Designing a minibinder against a Rhodococcus DUF427 protein

The target, a DUF427 domain-containing protein from an unclassified Rhodococcus: MARDVRLREAGNVVSSMSAWVGEHRIAQSDDIVMVEGNAYFPVGAVHDGVLTSTASKSLCLWKGMASYFDVTVEGSALKNAAFEYRHPSPLARRIKGRVAFWNGVSVRKD

The starting binder, 79 residues long: ERLREEARRAFEELDDDGRRFLRNWLNFWRRQGGTPEARERVFRRILRFVRSYYPDAPEPQLQRQAQLILILVEVREEQ

A model of the two together, with the target as the first chain:
């Protein structure tokens, strides 16, 4: 007997997403928030040892101040390839506690 | 002009919580009379809020963030 346990709501299938560096999966979750084309993963979904905080920051006027991480896989680092909003503005509270990826990290639906 | 473009893009991304935040400021503006003269008072109040929300941020950033919020309130009013 086979059973499909995917989440369903209102006729939509909620799909999981994964982040990859080459063939290495560094994060996976079905609890994703999409903002401006970026997938925000819960920070707990990122594999241990992947993220190293850097001093880099950038300002988004409506989301707040982004803080950056290097993404490390197999001893190689992609510089500033992940970011988070530690204290997002009131307009973007839904991305608090989440990490987004860019700059060499491939984010795909599973 | 660039700030207005950023506001329009941000408006399209808001969830219910963000839209409610703007509605609260719009209601405040209407209670102040809803006039262009009231706009400056509303801006000053938004700026005070933003200052308290980001106590370590430089003033030019706080000014721009407050201006963006006011523009978003104006965009919401048009809806």
């Amino acid at each position: 007997m086979a059973r499909d346990v995917r989440l369903r709501e209102a006729g939509n299938v909620v799909s999981s997403m994964s982040a990859w560096v080459g063939e290495h999966r560094i994060a996976q979750s079905d609890d994703i928030v999409m903002v401006e084309g970026n997938a925000y993963f819960p920070v707990g979904a990122v594999h241990d040892g992947v993220l190293t905080s850097t001093a880099s920051k950038s300002l988004c006027l409506w989301k707040g101040m982004a803080s950056y991480f290097d993404v490390t896989v197999e001893g190689s680092a992609l510089k500033n390839a992940a970011f988070e909003y530690r204290h997002p503005s009131p307009l973007a509270r839904r991305i608090k506690g989440r990490v987004a990826f860019w700059n060499g990290v491939s984010v795909r639906k599973d | 002009e660039r700030l207005r473009e950023e506001a329009r893009r941000a408006f399209e991304e808001l969830d219910d919580d963000g839209r409610r935040f703007l509605r609260n400021w719009l209601n405040f503006w209407r209670r102040q009379g809803g006039t262009p003269e009231a706009r400056e008072r509303v801006f000053r109040r938004i700026l005070r809020f933003v200052r308290s929300y980001y106590p370590d941020a430089p003033e030019p950033q706080l000014q721009r963030q407050a201006q963006l919020i006011l523009i978003l309130v104006e965009v919401r009013e048009e809806q």

The target site combines exposed nonpolar side chains (L59, L61, W62, P90 and L91) with charged ones (E36, R93 and R94), mostly on loops. The binder presents four helices and their connecting loops. All structures and binding changes here are computed by a model, not measured.

Each mutant is compared with the reference, the best design so far. Replacements are always in the binder, and the residues they touch are the target's.

1. Q: F49 rests on P90, Y53 touches S89 and P90 and hydrogen-bonds to the P88 backbone, and L68 covers L61 and W62. What do F49M, Y53F and L68Q do? A: The mutant is predicted to bind much more weakly. The pose shifts, F53 keeps only P90, and Q68 loses W62. Removing the tyrosine hydroxyl and putting an amide against a nonpolar patch may both cost binding.

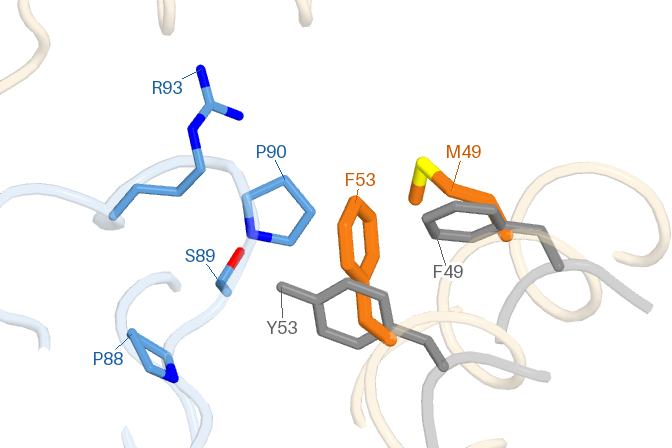
Y53F and F49M near target P88, S89, P90 and R93, with old side chains gray, new ones orange and target residues blue. Only one of the repeated predictions is pictured each time, with dashes for its possible hydrogen bonds; the description keeps to bonds found in a majority of the models.

2. Q: A10 sits against W62, E13 touches W62 and hydrogen-bonds with E36 and R94, and Q65 meets L61. How do A10W, E13R and Q65L fare? A: They are computed to be highly unfavorable. No reliable complex emerges. Tryptophan may overfill alanine's space, and arginine reverses the charge at 13.

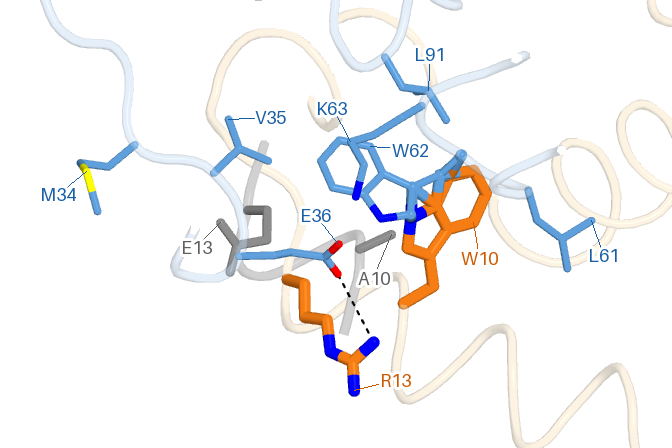
E13R and A10W near target E36, L61 and W62.

3. Q: F49 lies on P90, and Y54 hydrogen-bonds to the S89 backbone. What follows from F49Y and Y54F? A: This mutant is predicted to bind more tightly and becomes the reference. Y49 keeps P90, while F54 trades the hydrogen bond for packing on H87 and S89. Binder Y53 gains a hydrogen bond to H87, and binder Q65 one to the L61 backbone. Losing the hydroxyl at 54 may let the loop settle better, though neither replacement is tested alone.

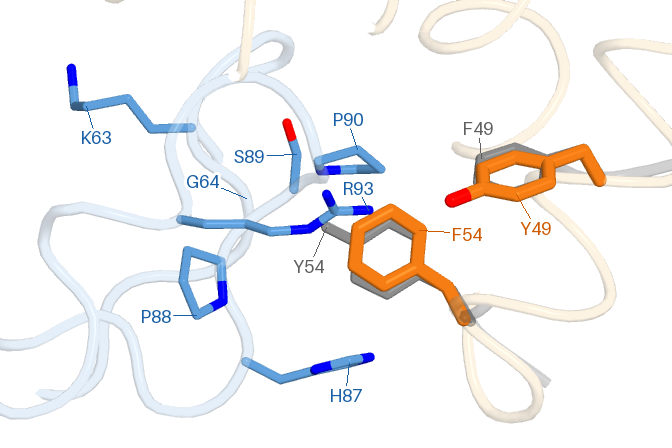
Y54F and F49Y near target H87, P88, S89 and P90.

4. Q: E6 touches L61, Y49 touches P90, and F54 touches H87 and S89. What about E6H, Y49W and F54Y? A: A far weaker binder is expected. Its placement is uncertain, but a larger ring at 49 or the restored hydroxyl at 54 could disturb the fit.

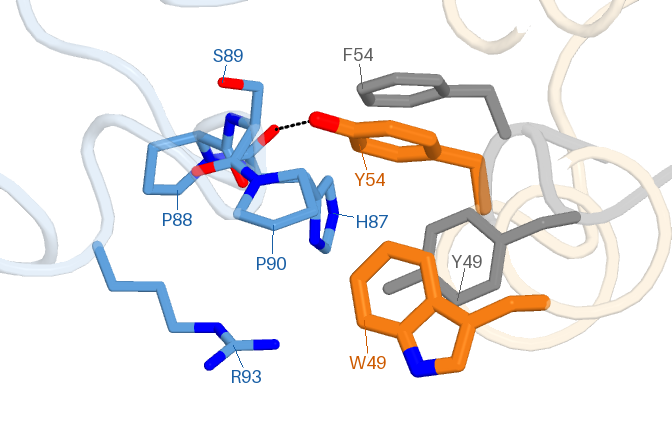
F54Y and Y49W near target H87, S89 and P90.

5. Q: Q32 has no lasting target contact, while F54 lies against H87 and S89. How do Q32N and F54M compare? A: The pair is predicted to diminish binding sharply. The model cannot place the binder with confidence. Flexible methionine may be a poor substitute for a flat ring, although Q32N could affect its own helix.

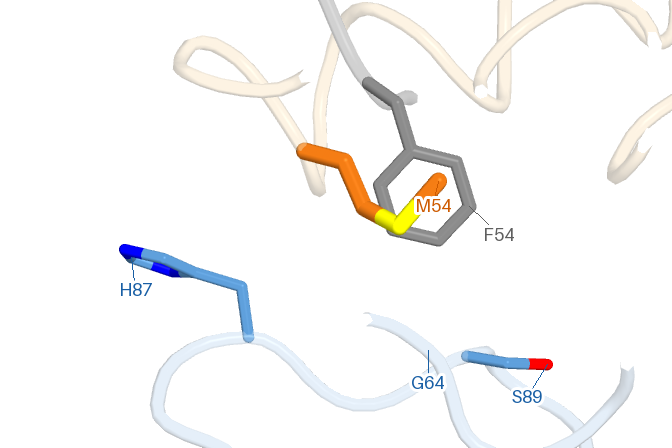
F54M near target G64, H87 and S89.

6. Q: L14 bridges W62 and L91, and R64 leans on L61. What happens with L14V and R64H? A: They are predicted to be strongly deleterious. No dependable pose results. Both side chains become shorter and may no longer reach their partners.

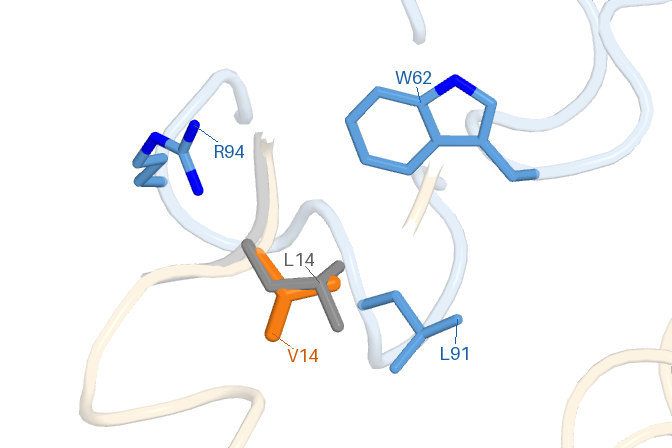
L14V near target W62, L91 and R94.

7. Q: E6 meets L61, Y53 packs and hydrogen-bonds along H87 to P90, and L68 covers L61 and W62. What is the effect of E6L, Y53L and L68K? A: Much weaker binding is predicted, with no trustworthy structure. Leucine lacks tyrosine's ring and hydroxyl, and lysine brings a charge to a greasy surface.

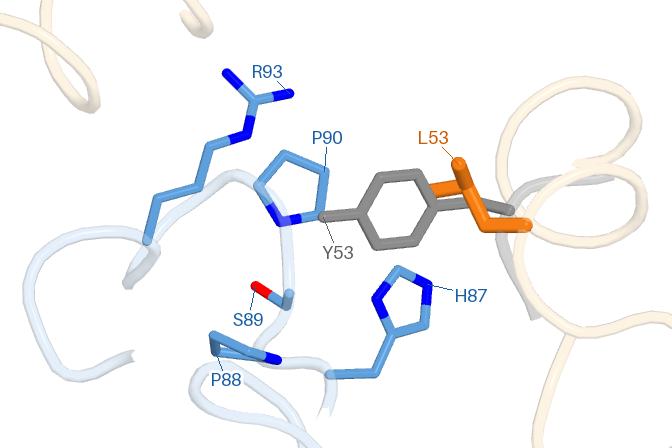
Y53L, overlaid on the earlier pose, near target H87, P88, S89 and P90.

8. Q: D15 forms a salt bridge with R94, F21 covers P90 and L91, and I69 grazes L91. How do D15N, F21T and I69K turn out? A: The set is computed to be very unfavorable. The binding arrangement is unresolved. Neutralizing the aspartate, shrinking the ring or adding a charge near L91 could each contribute.

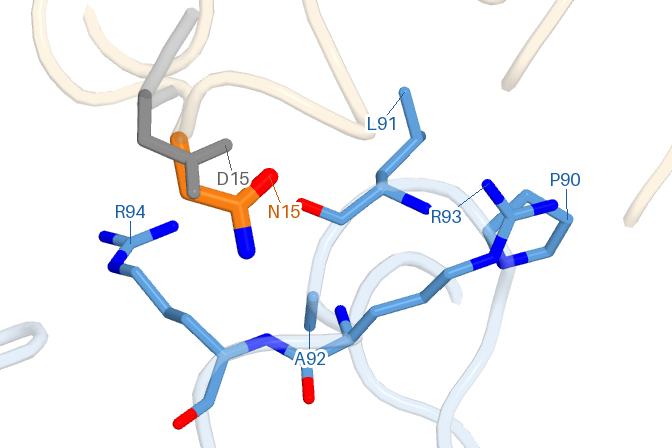
D15N, overlaid on the earlier pose, near target R93 and R94.

9. Q: E13 contacts E36, W62 and R94, D15 pairs with R94, and F54 meets H87 and S89. What comes of E13S, D15Y and F54L? A: This mutant is expected to be a much weaker binder. S13 retains only W62, and L54 only H87. Y15 packs on the target's A10, G11 and R94 and hydrogen-bonds to the M34 backbone, while binder D17 switches from R93 to R94. Binder L14 loses W62 and binder L22 loses L91, so the new contacts apparently fail to make up for the old.

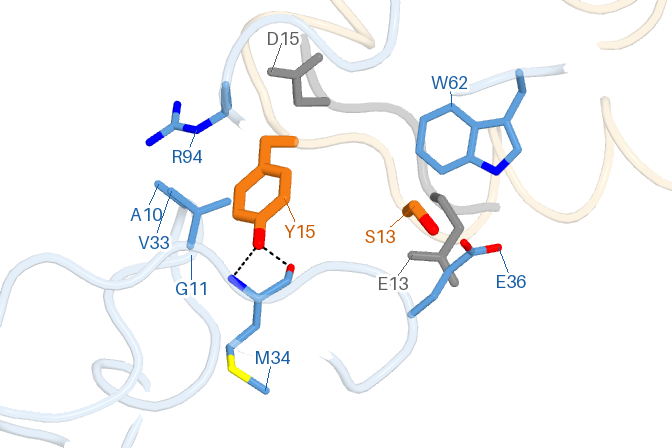
E13S and D15Y near target M34, E36, W62 and R94.

10. Q: D15 pairs with R94, F54 rests on H87 and S89, and L72 touches L91. What do D15Q, F54Y and L72E bring? A: A large drop in binding is predicted, and the model settles on no clear pose. Glutamine cannot form the salt bridge, and glutamate probably suits L91 poorly.

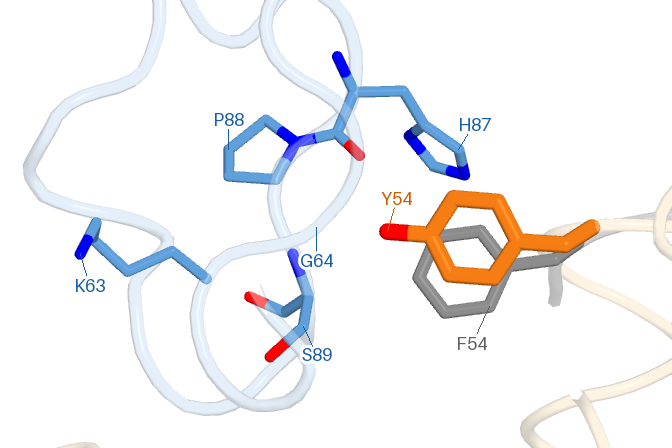
F54Y, overlaid on the earlier pose, near target H87, P88 and S89.

11. Q: E13 reaches E36, W62 and R94, F54 packs on H87 and S89, and R64 lies on L61. How about E13Q, F54Y and R64E? A: Together they are predicted to be highly deleterious. Q13 and E64 keep their partners, but Y54 returns to hydrogen-bonding with the S89 backbone, and both it and binder Y53 lose H87. That loss may matter, as may the two changes in charge.

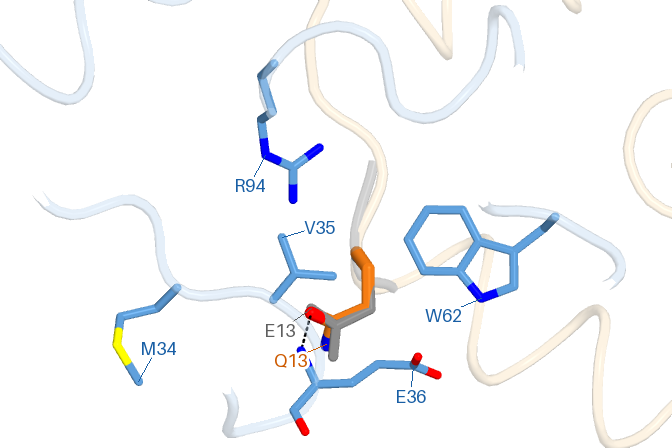
E13Q near target E36, W62 and R94.

12. Q: R9 forms a salt bridge with E36, E13 also contacts E36, and F54 touches H87 and S89. What results from R9K, E13R and F54H? A: The mutant is predicted to bind far more weakly. Its pose is unreliable. Arginine at 13 could be repelled by R94, and histidine offers a smaller, more polar ring at 54.

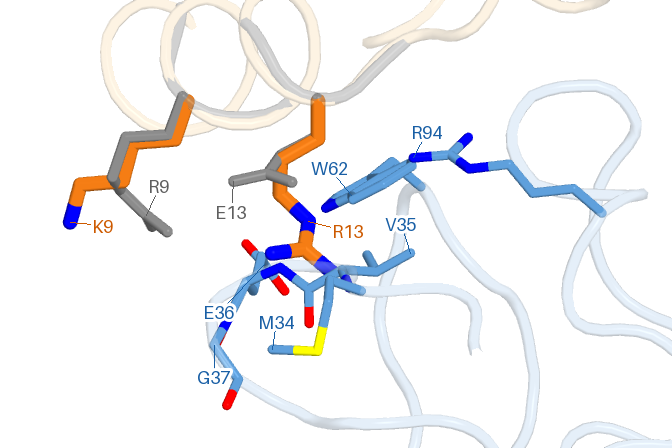
E13R and R9K, overlaid on the earlier pose, near target E36, W62 and R94.

13. Q: F54 meets H87 and S89, Q61 touches L59, and L68 spans L61 and W62. What do F54Y, Q61E and L68M do? A: They are computed to be strongly unfavorable. Y54 keeps H87 and hydrogen-bonds to the P88 backbone, E61 moves to M65, and M68 touches only L61. Binder Y53 loses H87 and binder D17 loses R93, suggesting that the whole interface sits less well.

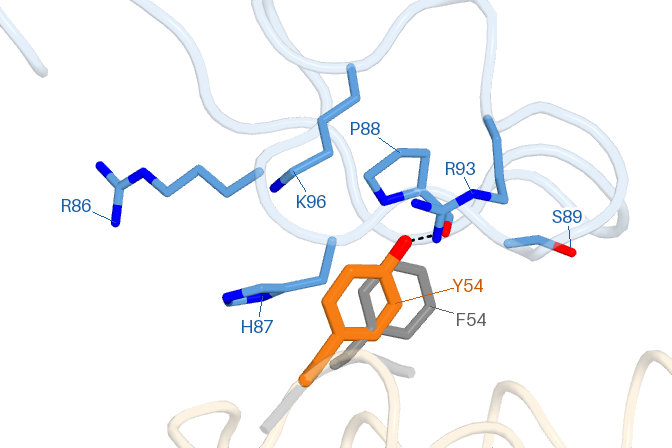
F54Y near target H87, P88 and S89, with the old binder overlaid on the new pose.

14. Q: Y53 hydrogen-bonds with H87 and P88, while R64 and Q65 contact L61. How do Y53F, R64K and Q65K fare? A: They are predicted to diminish binding greatly. No convincing complex forms in the model. Phenylalanine again removes the hydroxyl at 53, though the two lysines may share the blame.

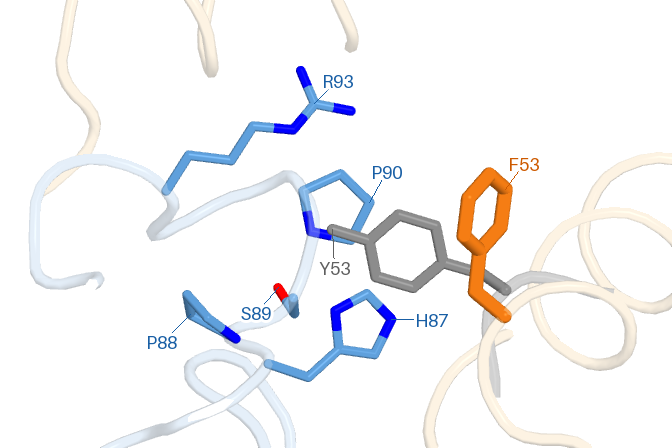
Y53F, overlaid on the earlier pose, near target H87, P88, S89 and P90.

15. Q: D15 and D17 pair with R94 and R93, and Y53 lies along H87 to P90. What follows from D15Q, D17W and Y53E? A: Expect a far weaker binder, with no well-defined pose. Both acidic partners of the arginines disappear, along with the ring against P90, and any of these losses could be responsible.

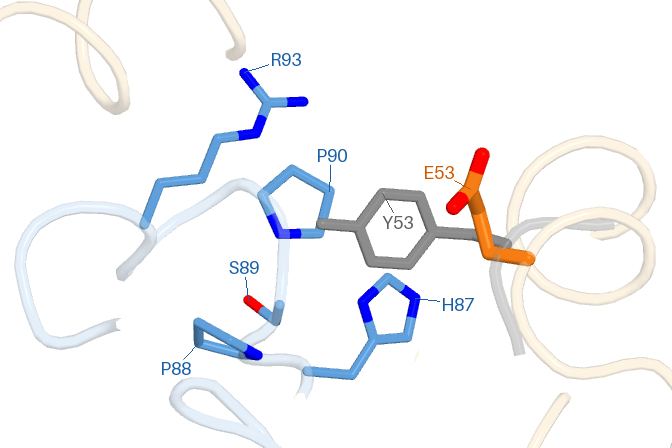
Y53E, overlaid on the earlier pose, near target H87, P88, S89 and P90.

16. Q: E13 hydrogen-bonds to the E36 backbone, Y53 to the P88 backbone, and R64 packs on L61. What about E13D, Y53T and R64K? A: The combination is predicted to be severely deleterious. The binder's position stays in doubt. Aspartate and threonine preserve a carboxylate and a hydroxyl, but probably lack the reach.

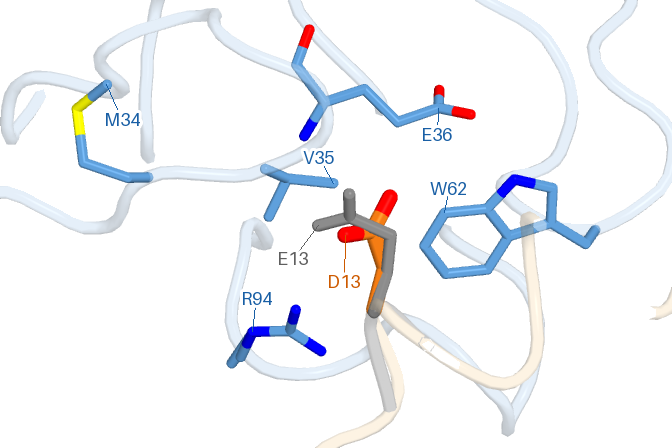
E13D, overlaid on the earlier pose, near target E36, W62 and R94.

17. Q: L22 touches L91, and Y49 and Y53 both rest on P90. What happens with L22Y, Y49E and Y53W? A: Predicted binding is much weaker, and no credible pose appears. Larger side chains at 22 and 53 may crowd the site, while glutamate gives P90 no ring to lie against.

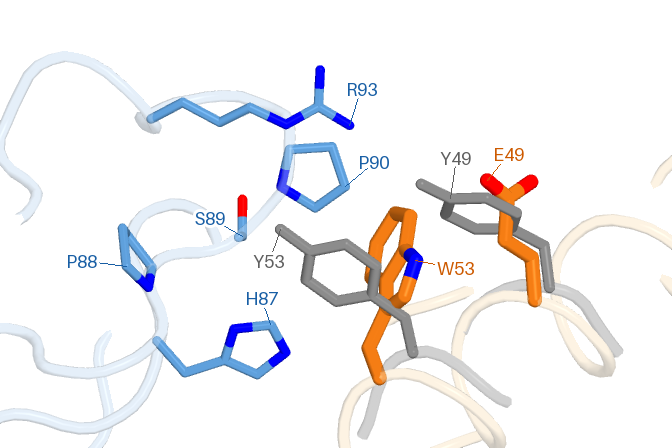
Y53W and Y49E, overlaid on the earlier pose, near target P88, S89 and P90.

18. Q: E12 and D56 make no lasting target contact, and L68 covers L61 and W62. How do E12A, D56E and L68M turn out? A: They are predicted to boost binding, and this mutant becomes the reference. M68 keeps both partners, and A12 and E56 still lack steady contacts. Binder E6 loses L61, and binder Q65 loses its hydrogen bond there. The contacts do not explain the gain. Alanine may stabilize helix 1, and L68M also appears in the unfavorable mutant 13, so it cannot simply take the credit.

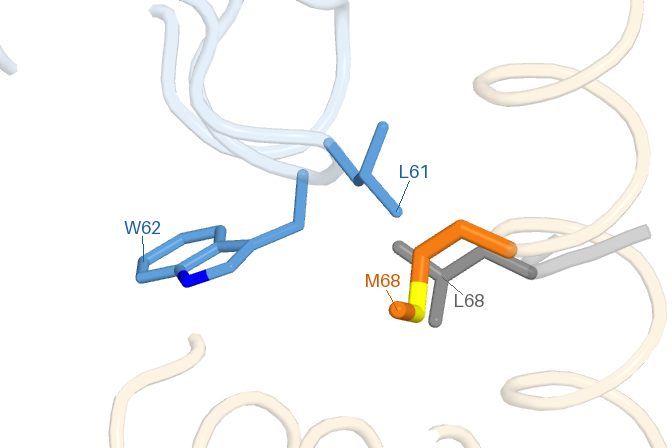
L68M near target L61 and W62.

The best design overall is mutant 18, which carries E12A, F49Y, Y54F, D56E and L68M. It is predicted to bind much more tightly than the starting binder, with a confidently modelled interface.

Its sequence: ERLREEARRAFAELDDDGRRFLRNWLNFWRRQGGTPEARERVFRRILRYVRSYFPEAPEPQLQRQAQMILILVEVREEQ

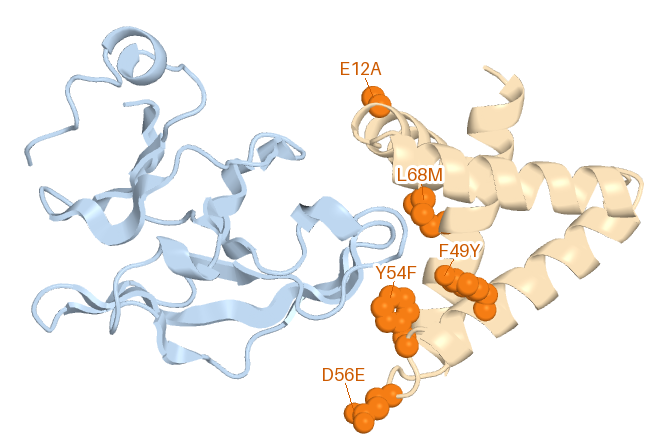
The final complex, with the target pale blue, the binder pale orange and side chains that differ from the start as orange spheres.

What does this target want? The predictions favor aromatic rings along its H87 to L91 loop: binder F21 and Y49 on P90, Y53 with its hydrogen bonds, and F54 against H87 to S89. They favor nonpolar cover for target L61, W62 and L91, from a small alanine at binder position 10, leucines at 14 and 22, and methionine or leucine at 68. Binder Q61 and R64 add packing on target L59 and L61. At the charged edge, they favor binder E13 beside target E36, and binder D15 and D17 paired with target R94 and R93.

The predictions argue against replacing binder Y53 or F54, removing those acids, shortening side chains that pack, or putting charges at 68, 69 or 72. Every mutant combines replacements, so these preferences are inferred from patterns across the series.